Student: The target is the catalytic subunit of molybdopterin synthase from Pseudomonadota: MSVHLLEQGFQPYQWLSEFETQLPSGQHGASASFIGTMRDFNDNESIQHMTLEHYPAMTQRYLEQLEQRAEQQWPLNACLIVHRFGDIHIGDSIVLIGCWSAHRRAALDACAWLIEELKFNAPFWKKEYRQHGTVWVSENTSGN

The starting design is a nanobody: EVQLVESGGGLVQAGGSLRLSCVASGISSSSLAMAWYRQPPGNERDWVATIAEGNPSYADSVKGRFTVSRDNAKNTLYLQMNSLEPEDTATYYCWDEIRSIWGQGTLVTVSS

Folding the sequences together gives this model.
């Protein structure tokens, strides 16, 4: 169970690869992961880059509690959350979620649940620097 | 088996400096995330610093005085401690965040 808040860029596939090699051999039968990446469009306007701000102690505690809640709901062997803050540019990875379990349904469901919890409840403020101005994004929306 | 061994602790006067090392053995690759914790006498372990994929972070009490770094070729984690204060007296522990493994600790005593 591992939570990481990073100001600088990171390589999601390296995190997944290294984390998986440290897991006890033969105990997990499935893994599910999600990588959120910064896109160049929002509201049909080009996004140039964005800044994520947060309260460090509150965000760390929130993410740790989120992992604990996931482990209470599903029989996970392991859970990994890596999340960026600070200045983020197009193509940067913003978030990585990894779930490992003996059972594919548990891994998939836990990963999906973590994605939705982060989307609705994560304590980040997002400022987008768009082609025609700067916008503070004040609401989260359902992922479709 | 992976083991973490800290070294570099000792007695130092206030205002002085020490460099701690944590050598990892029994591994084939470096962990992406490593940390330092400390346990003052009679107290719980407190987080000191983390380095994750080149991203250092620090507890407020040590910012500007301590620097965490690593040498991946040697599987070694470092903590450079400057401007030491008596409140920095503690046993310092290396933590592998990926493998969830503690070192055995190295004692730092800062005298006034």
């Amino acid at each position: 169970m591992s939570v990481h808040l990073l100001e600088q860029g990171f390589q999601p596939y390296q995190w997944l690869s290294e984390f998986e090699t440290q897991l006890p051999s033969g105990q997990h039968g499935a893994s599910a992961s999600f990588i959120g990446t910064m896109r160049d469009f929002n509201d049909n306007e080009s996004i140039q880059h964005m800044t994520l701000e947060h309260y460090p102690a509150m965000t760390q505690r929130y993410l740790e509690q989120l992992e604990q809640r996931a482990e209470q709901q599903w029989p996970l062997n392991a859970c990994l959350i890596v999340h960026r803050f600070g200045d983020i540019h197009i193509g940067d990875s913003i978030v990585l979620i990894g779930c490992w379990s003996a059972h594919r349904r548990a891994a998939l469901d836990a990963c999906a649940w973590l994605i939705e919890e982060l989307k609705f409840n994560a304590p980040f403020w997002k400022k987008e620097y768009r082609q025609h101005g700067t916008v503070w994004v004040s609401e989260n929306t359902s992922g479709n | 088996e992976v083991q973490l061994v800290e070294s570099g602790g000792g007695l130092v006067q206030a205002g002085g400096s020490l460099r701690l090392s944590c050598v990892a053995s029994g591994i084939s690759s470096s962990s992406l995330a490593m940390a330092w914790y400390r346990q003052p006498p009679g107290n719980e372990r407190d987080w000191v610093a983390t380095i994750a994929e080149g991203n250092p972070s620090y507890a407020d009490s040590v910012k500007g005085r301590f620097t965490v770094s690593r040498d991946n070729a040697k599987n070694t984690l470092y903590l450079q401690m400057n401007s030491l204060e008596p409140e920095d007296t503690a046993t310092y522990y290396c933590w592998d965040e990926i493998r969830s493994i503690w070192g055995q600790g190295t004692l730092v005593t800062v005298s006034s």

How does it sit?

Tutor: Against the target's N-terminal region, centred on Trp15, numbering each chain sequentially rather than by an antibody scheme. Binder Leu32 and Ala33 in CDR1, Ala52 and Glu53 in CDR2, and Ile98 in CDR3 surround that helical tryptophan. Binder Asn55 reaches target Leu6 and Gln8, while Arg99 meets target Gln22. All structures and binding outcomes here are computed, not measured.

Student: What happens with asparagine in place of Thr50, valine in place of Ala52 and lysine in place of Ser100?

Tutor: Predicted binding is reduced. Ala52 lies against target Trp15, while Thr50 and Ser100 make no consistent contact. The variant cannot be placed reliably, so contacts don't explain the loss. The starting design remains the incumbent, our best so far.

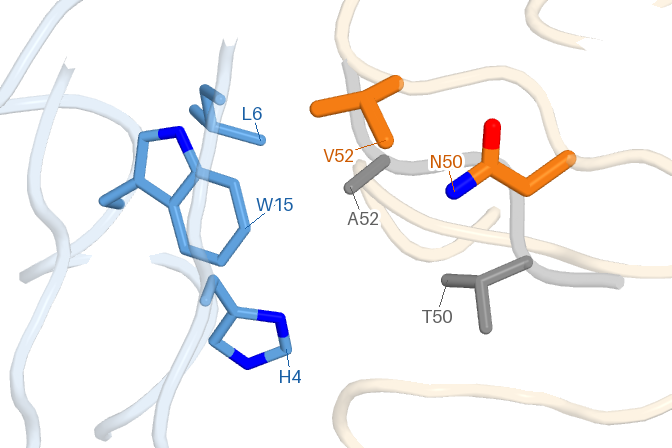
Valine in place of Ala52 and asparagine in place of Thr50 near target His4, Leu6 and Trp15, with old side chains gray, new ones orange and target residues blue. Dashes in these pictures mark polar contacts in a single prediction; the text counts only contacts that most of the models share.

Student: And valine in place of Ala52, alanine in place of Ser57 and phenylalanine in place of Ile98?

Tutor: Predicted binding is greatly improved, making this the incumbent. Phe98 keeps isoleucine's contacts with target Trp15, Phe19 and Gln22 and adds Glu18; its ring plausibly suits that aromatic helix face. Position 52 moves from target Trp15 to Leu6 and Gln8, and Ala57 gains contact with Gln8.

The backbones of binder Thr50 and Asn55 now hydrogen-bond to target Gln8. Asn55 gives up target Leu6 and its bond to Gln8's backbone, and binder Leu32 loses its backbone bond to target Glu18. No single substitution can take the credit.

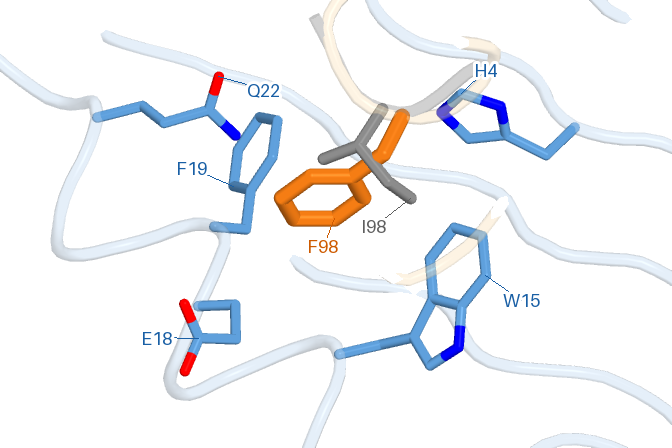
Phenylalanine in place of Ile98 near target Trp15, Glu18, Phe19 and Gln22, with the old binder overlaid on the new pose.

Student: What about serine in place of Asn55, proline in place of Phe98 and tryptophan in place of Arg99?

Tutor: Predicted binding is sharply reduced, with no dependable pose. The incumbent's Asn55 holds target Gln8, and Arg99 only grazes target Gln22. Proline removes the ring covering the target helix and constrains CDR3, a plausible cause.

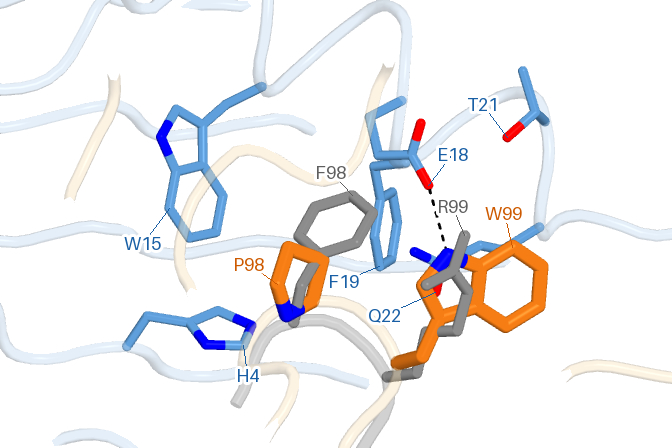
Proline in place of Phe98 and tryptophan in place of Arg99 near target Trp15, Phe19 and Gln22.

Student: Suppose we take glutamine in place of Val52, arginine in place of Ala57 and tryptophan in place of Phe98?

Tutor: Again predicted binding is greatly reduced, and placement is uncertain. All three side chains grow, so they may crowd target Leu6, Gln8 and the helix, where the smaller originals fit.

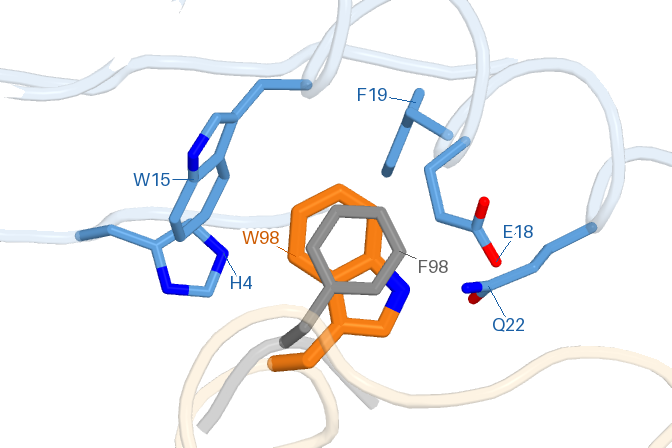
Tryptophan in place of Phe98 near target Trp15, Glu18, Phe19 and Gln22.

Student: How about isoleucine in place of Leu32, tyrosine in place of Ile51 and aspartate in place of Glu97?

Tutor: These leave predicted binding much reduced and the pose unresolved. Leu32 rests on target Gln14, Trp15 and Glu18, and Ile51 brushes Gln8. Glu97 hydrogen-bonds to target His4, which the shorter aspartate might struggle to reach.

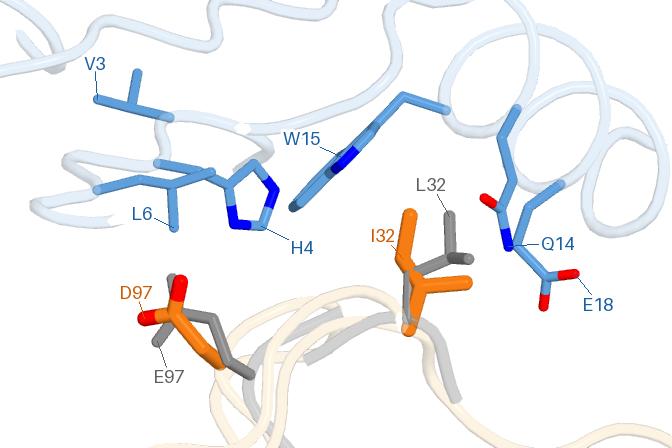
Isoleucine in place of Leu32 and aspartate in place of Glu97 near target His4, Gln14, Trp15 and Glu18.

Student: And methionine in place of Leu32 with leucine in place of Ile51?

Tutor: Predicted binding is reduced. Met32 touches the same target residues, Gln14, Trp15 and Glu18, and Leu51 still only skims Gln8. The contacts leave the decline unexplained.

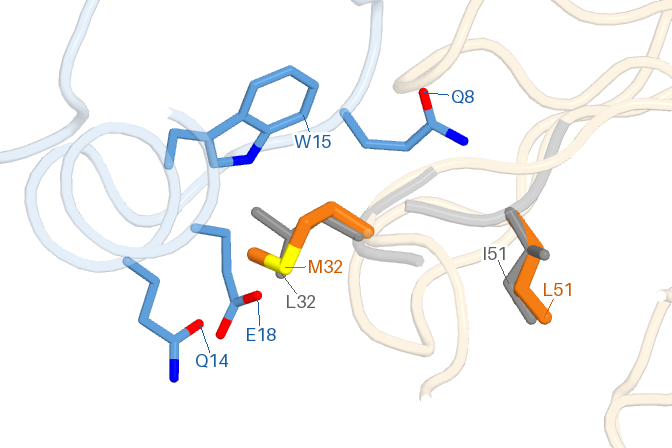
Methionine in place of Leu32 and leucine in place of Ile51 near target Gln8, Gln14, Trp15 and Glu18.

Student: What comes of glycine in place of Leu32, isoleucine in place of Thr50 and leucine in place of Ala57?

Tutor: Predicted binding is heavily reduced, without a trustworthy pose. Glycine removes a side chain that lies on the target helix. The other substitutions put greasy bulk where Thr50 and Ala57 meet polar target Gln8, which may also hurt.

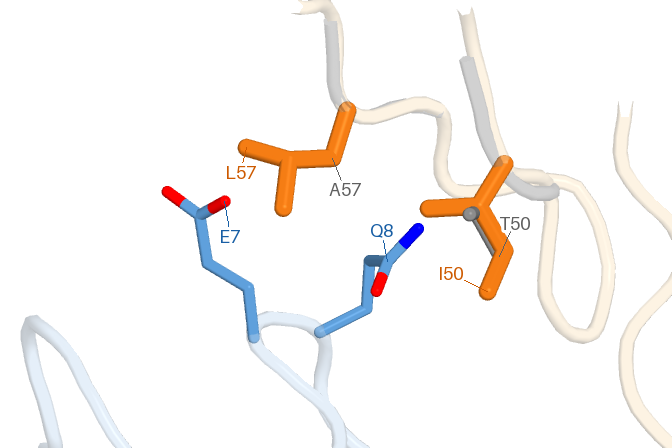
Leucine in place of Ala57 and isoleucine in place of Thr50 near target Glu7 and Gln8, overlaid on the incumbent's pose.

Student: Take tyrosine in place of Ser29, methionine in place of Ala33 and glutamine in place of Ile51.

Tutor: Predicted binding is far reduced, and no clear arrangement emerges. The incumbent's Ser29 hydrogen-bonds to target Glu18 and Ala33 sits against Trp15; larger residues may not fit either spot. Ile51 has little target contact to lose.

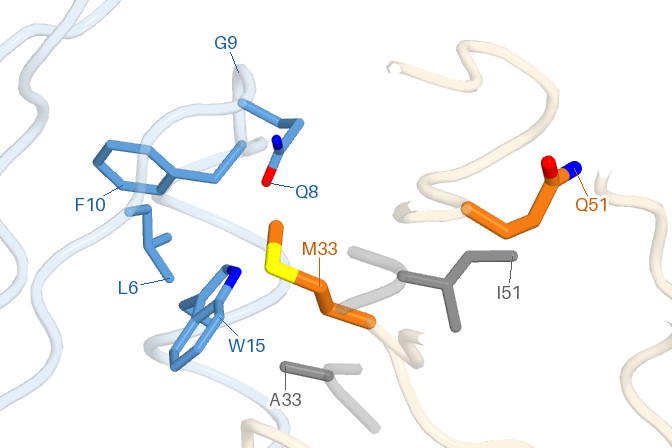
Methionine in place of Ala33 and glutamine in place of Ile51 near target Leu6, Gln8 and Trp15.

Student: What of leucine in place of Ile51, isoleucine in place of Glu53 and glycine in place of Asn55?

Tutor: The pose becomes doubtful and predicted binding is greatly reduced. Glu53 lies against target Phe10 and Gln11, hydrogen-bonding to Gln11's backbone and to Trp15. Isoleucine's side chain cannot make such bonds, and glycine gives up Asn55's side-chain packing on target Gln8.

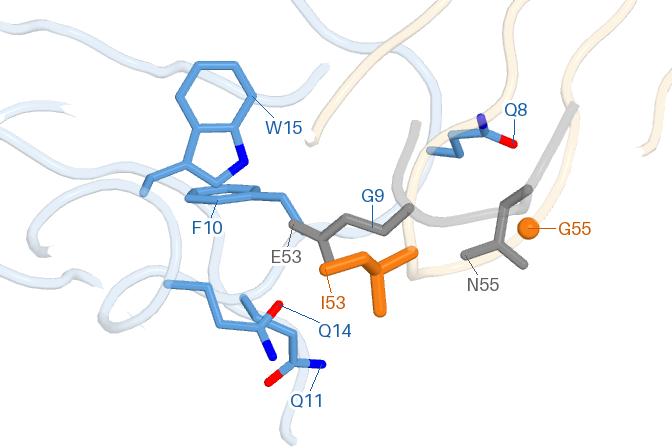
Isoleucine in place of Glu53 and glycine in place of Asn55 near target Gln8, Phe10, Gln11 and Trp15.

Student: And asparagine in place of Thr50 with lysine in place of Ser100?

Tutor: Predicted binding is improved, and this becomes the incumbent. Thr50 bonds to target Gln8 through its backbone, whereas Asn50 uses its side-chain amide. Lys100 reaches a target strand that serine does not steadily touch, lying against His4 and hydrogen-bonding to Val3's backbone.

Both substitutions appear in the first variant, which differs from this one only in having Ser57 and Ile98. Their value therefore seems to depend on Ala57, Phe98 or both.

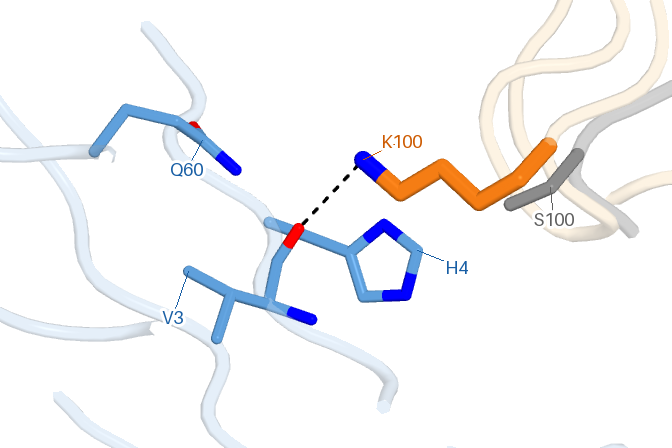
Lysine in place of Ser100 near target Val3, His4 and Gln60.

Student: From there, what about aspartate in place of Ser30 and methionine in place of Asn50?

Tutor: Predicted binding is steeply reduced, with no credible pose. Methionine lacks the amide that bonds to target Gln8. Ser30 has no stable target contact, though the added charge could matter too.

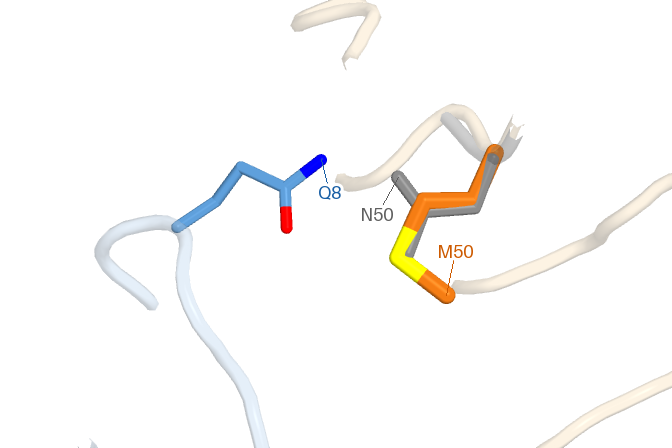
Methionine in place of Asn50 near target Gln8, overlaid on the incumbent's pose.

Student: Or phenylalanine in place of Leu32, valine in place of Asn50 and aspartate in place of Glu53?

Tutor: Here too predicted binding is much reduced and the placement unreliable. Phenylalanine may crowd the target helix, valine has no polar group for target Gln8, and aspartate may fall short of target Gln11 and Trp15.

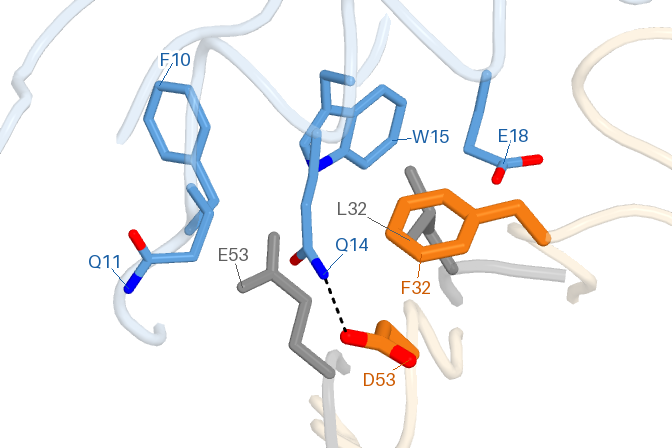
Aspartate in place of Glu53 and phenylalanine in place of Leu32 near target Gln11, Trp15 and Glu18.

Student: What about serine in place of Ala33, isoleucine in place of Val52 and methionine in place of Glu97?

Tutor: They leave predicted binding greatly reduced, with no settled pose. Serine adds polarity against target Trp15, and isoleucine adds bulk by Leu6 and Gln8. Methionine forfeits Glu97's side-chain bond to target His4. Any could contribute.

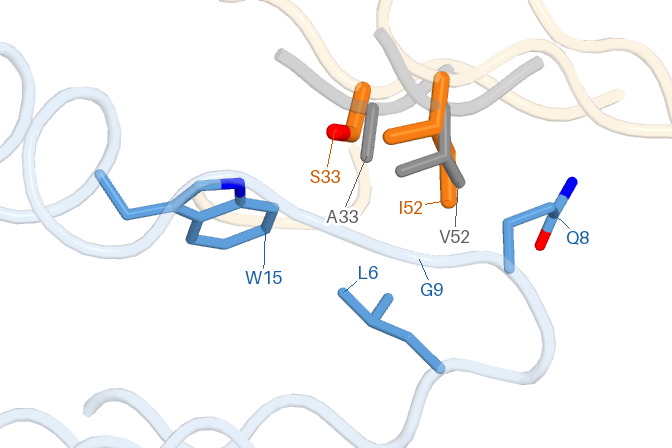
Isoleucine in place of Val52 and serine in place of Ala33 near target Leu6, Gln8 and Trp15, overlaid on the incumbent's pose.

Student: And methionine in place of Leu32, glutamine in place of Asn50 and isoleucine in place of Pro56?

Tutor: Predicted binding is strongly reduced, and the arrangement is unclear. Glutamine keeps an amide but may overshoot target Gln8. Pro56 hardly meets that residue, yet might shape CDR2. The change against the target helix at position 32 is also suspect.

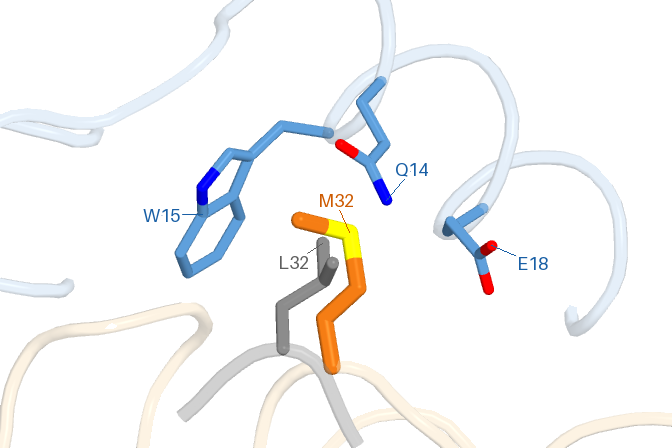
Methionine in place of Leu32 near target Gln14, Trp15 and Glu18.

Student: How does methionine in place of Leu32 fare with tyrosine in place of Lys100?

Tutor: Predicted binding is greatly reduced. Met32 retains the helix contacts, and Tyr100 still bonds to target Val3's backbone and touches His4. However, binder Glu97 loses a hydrogen bond to target His4, which may explain part of the drop.

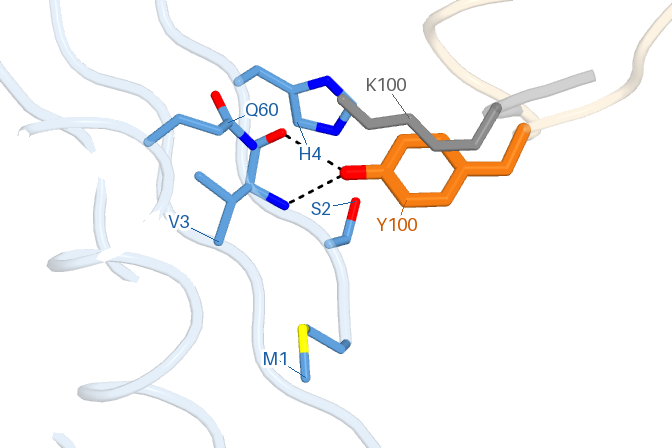
Tyrosine in place of Lys100 near target Val3, His4 and Gln60.

Student: And asparagine in place of Ser30, valine in place of Pro56 and arginine in place of Lys100?

Tutor: Predicted binding is sharply reduced, with no convincing pose. Arginine keeps the charge, but its broader tip may suit target Val3 and His4 less well. Ser30 and Pro56 scarcely engage the target, though changing them could disturb their loops.

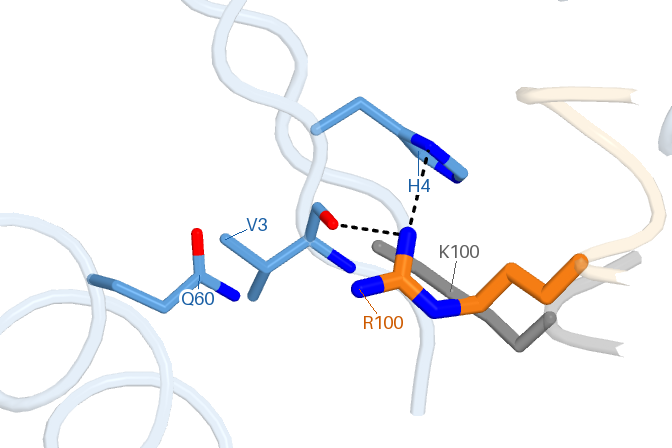
Arginine in place of Lys100 near target Val3, His4 and Gln60.

Student: Which design is best overall?

Tutor: The incumbent carrying Asn50, Val52, Ala57, Phe98 and Lys100: EVQLVESGGGLVQAGGSLRLSCVASGISSSSLAMAWYRQPPGNERDWVANIVEGNPAYADSVKGRFTVSRDNAKNTLYLQMNSLEPEDTATYYCWDEFRKIWGQGTLVTVSS

Its predicted binding is greatly improved over the start, and its modelled interface is confident.

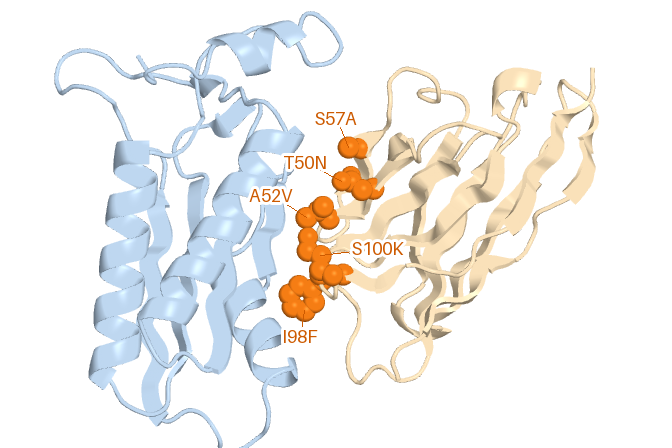
The final complex, with the target pale blue, the binder pale orange and side chains that differ from the start as orange spheres.

Student: So what does this target want?

Tutor: The predictions favor hydrophobic cover around target Trp15, from binder Leu32, small Ala33 and aromatic Phe98, with Val52 against target Leu6 and a small residue at 57. Around that they favor hydrogen bonds of the right reach: binder Ser29 to target Glu18, Asn50 and the Asn55 backbone to target Gln8, Glu53 to target Gln11 and Trp15, and Glu97 and Lys100 to the target's Val3–His4 strand.

They disfavor designs that replace Leu32, add bulk at 33, 52 or 57, or shorten or remove the polar side chains. Since substitutions always come in groups, these preferences are inferences, and one that fares poorly in one setting may help in another.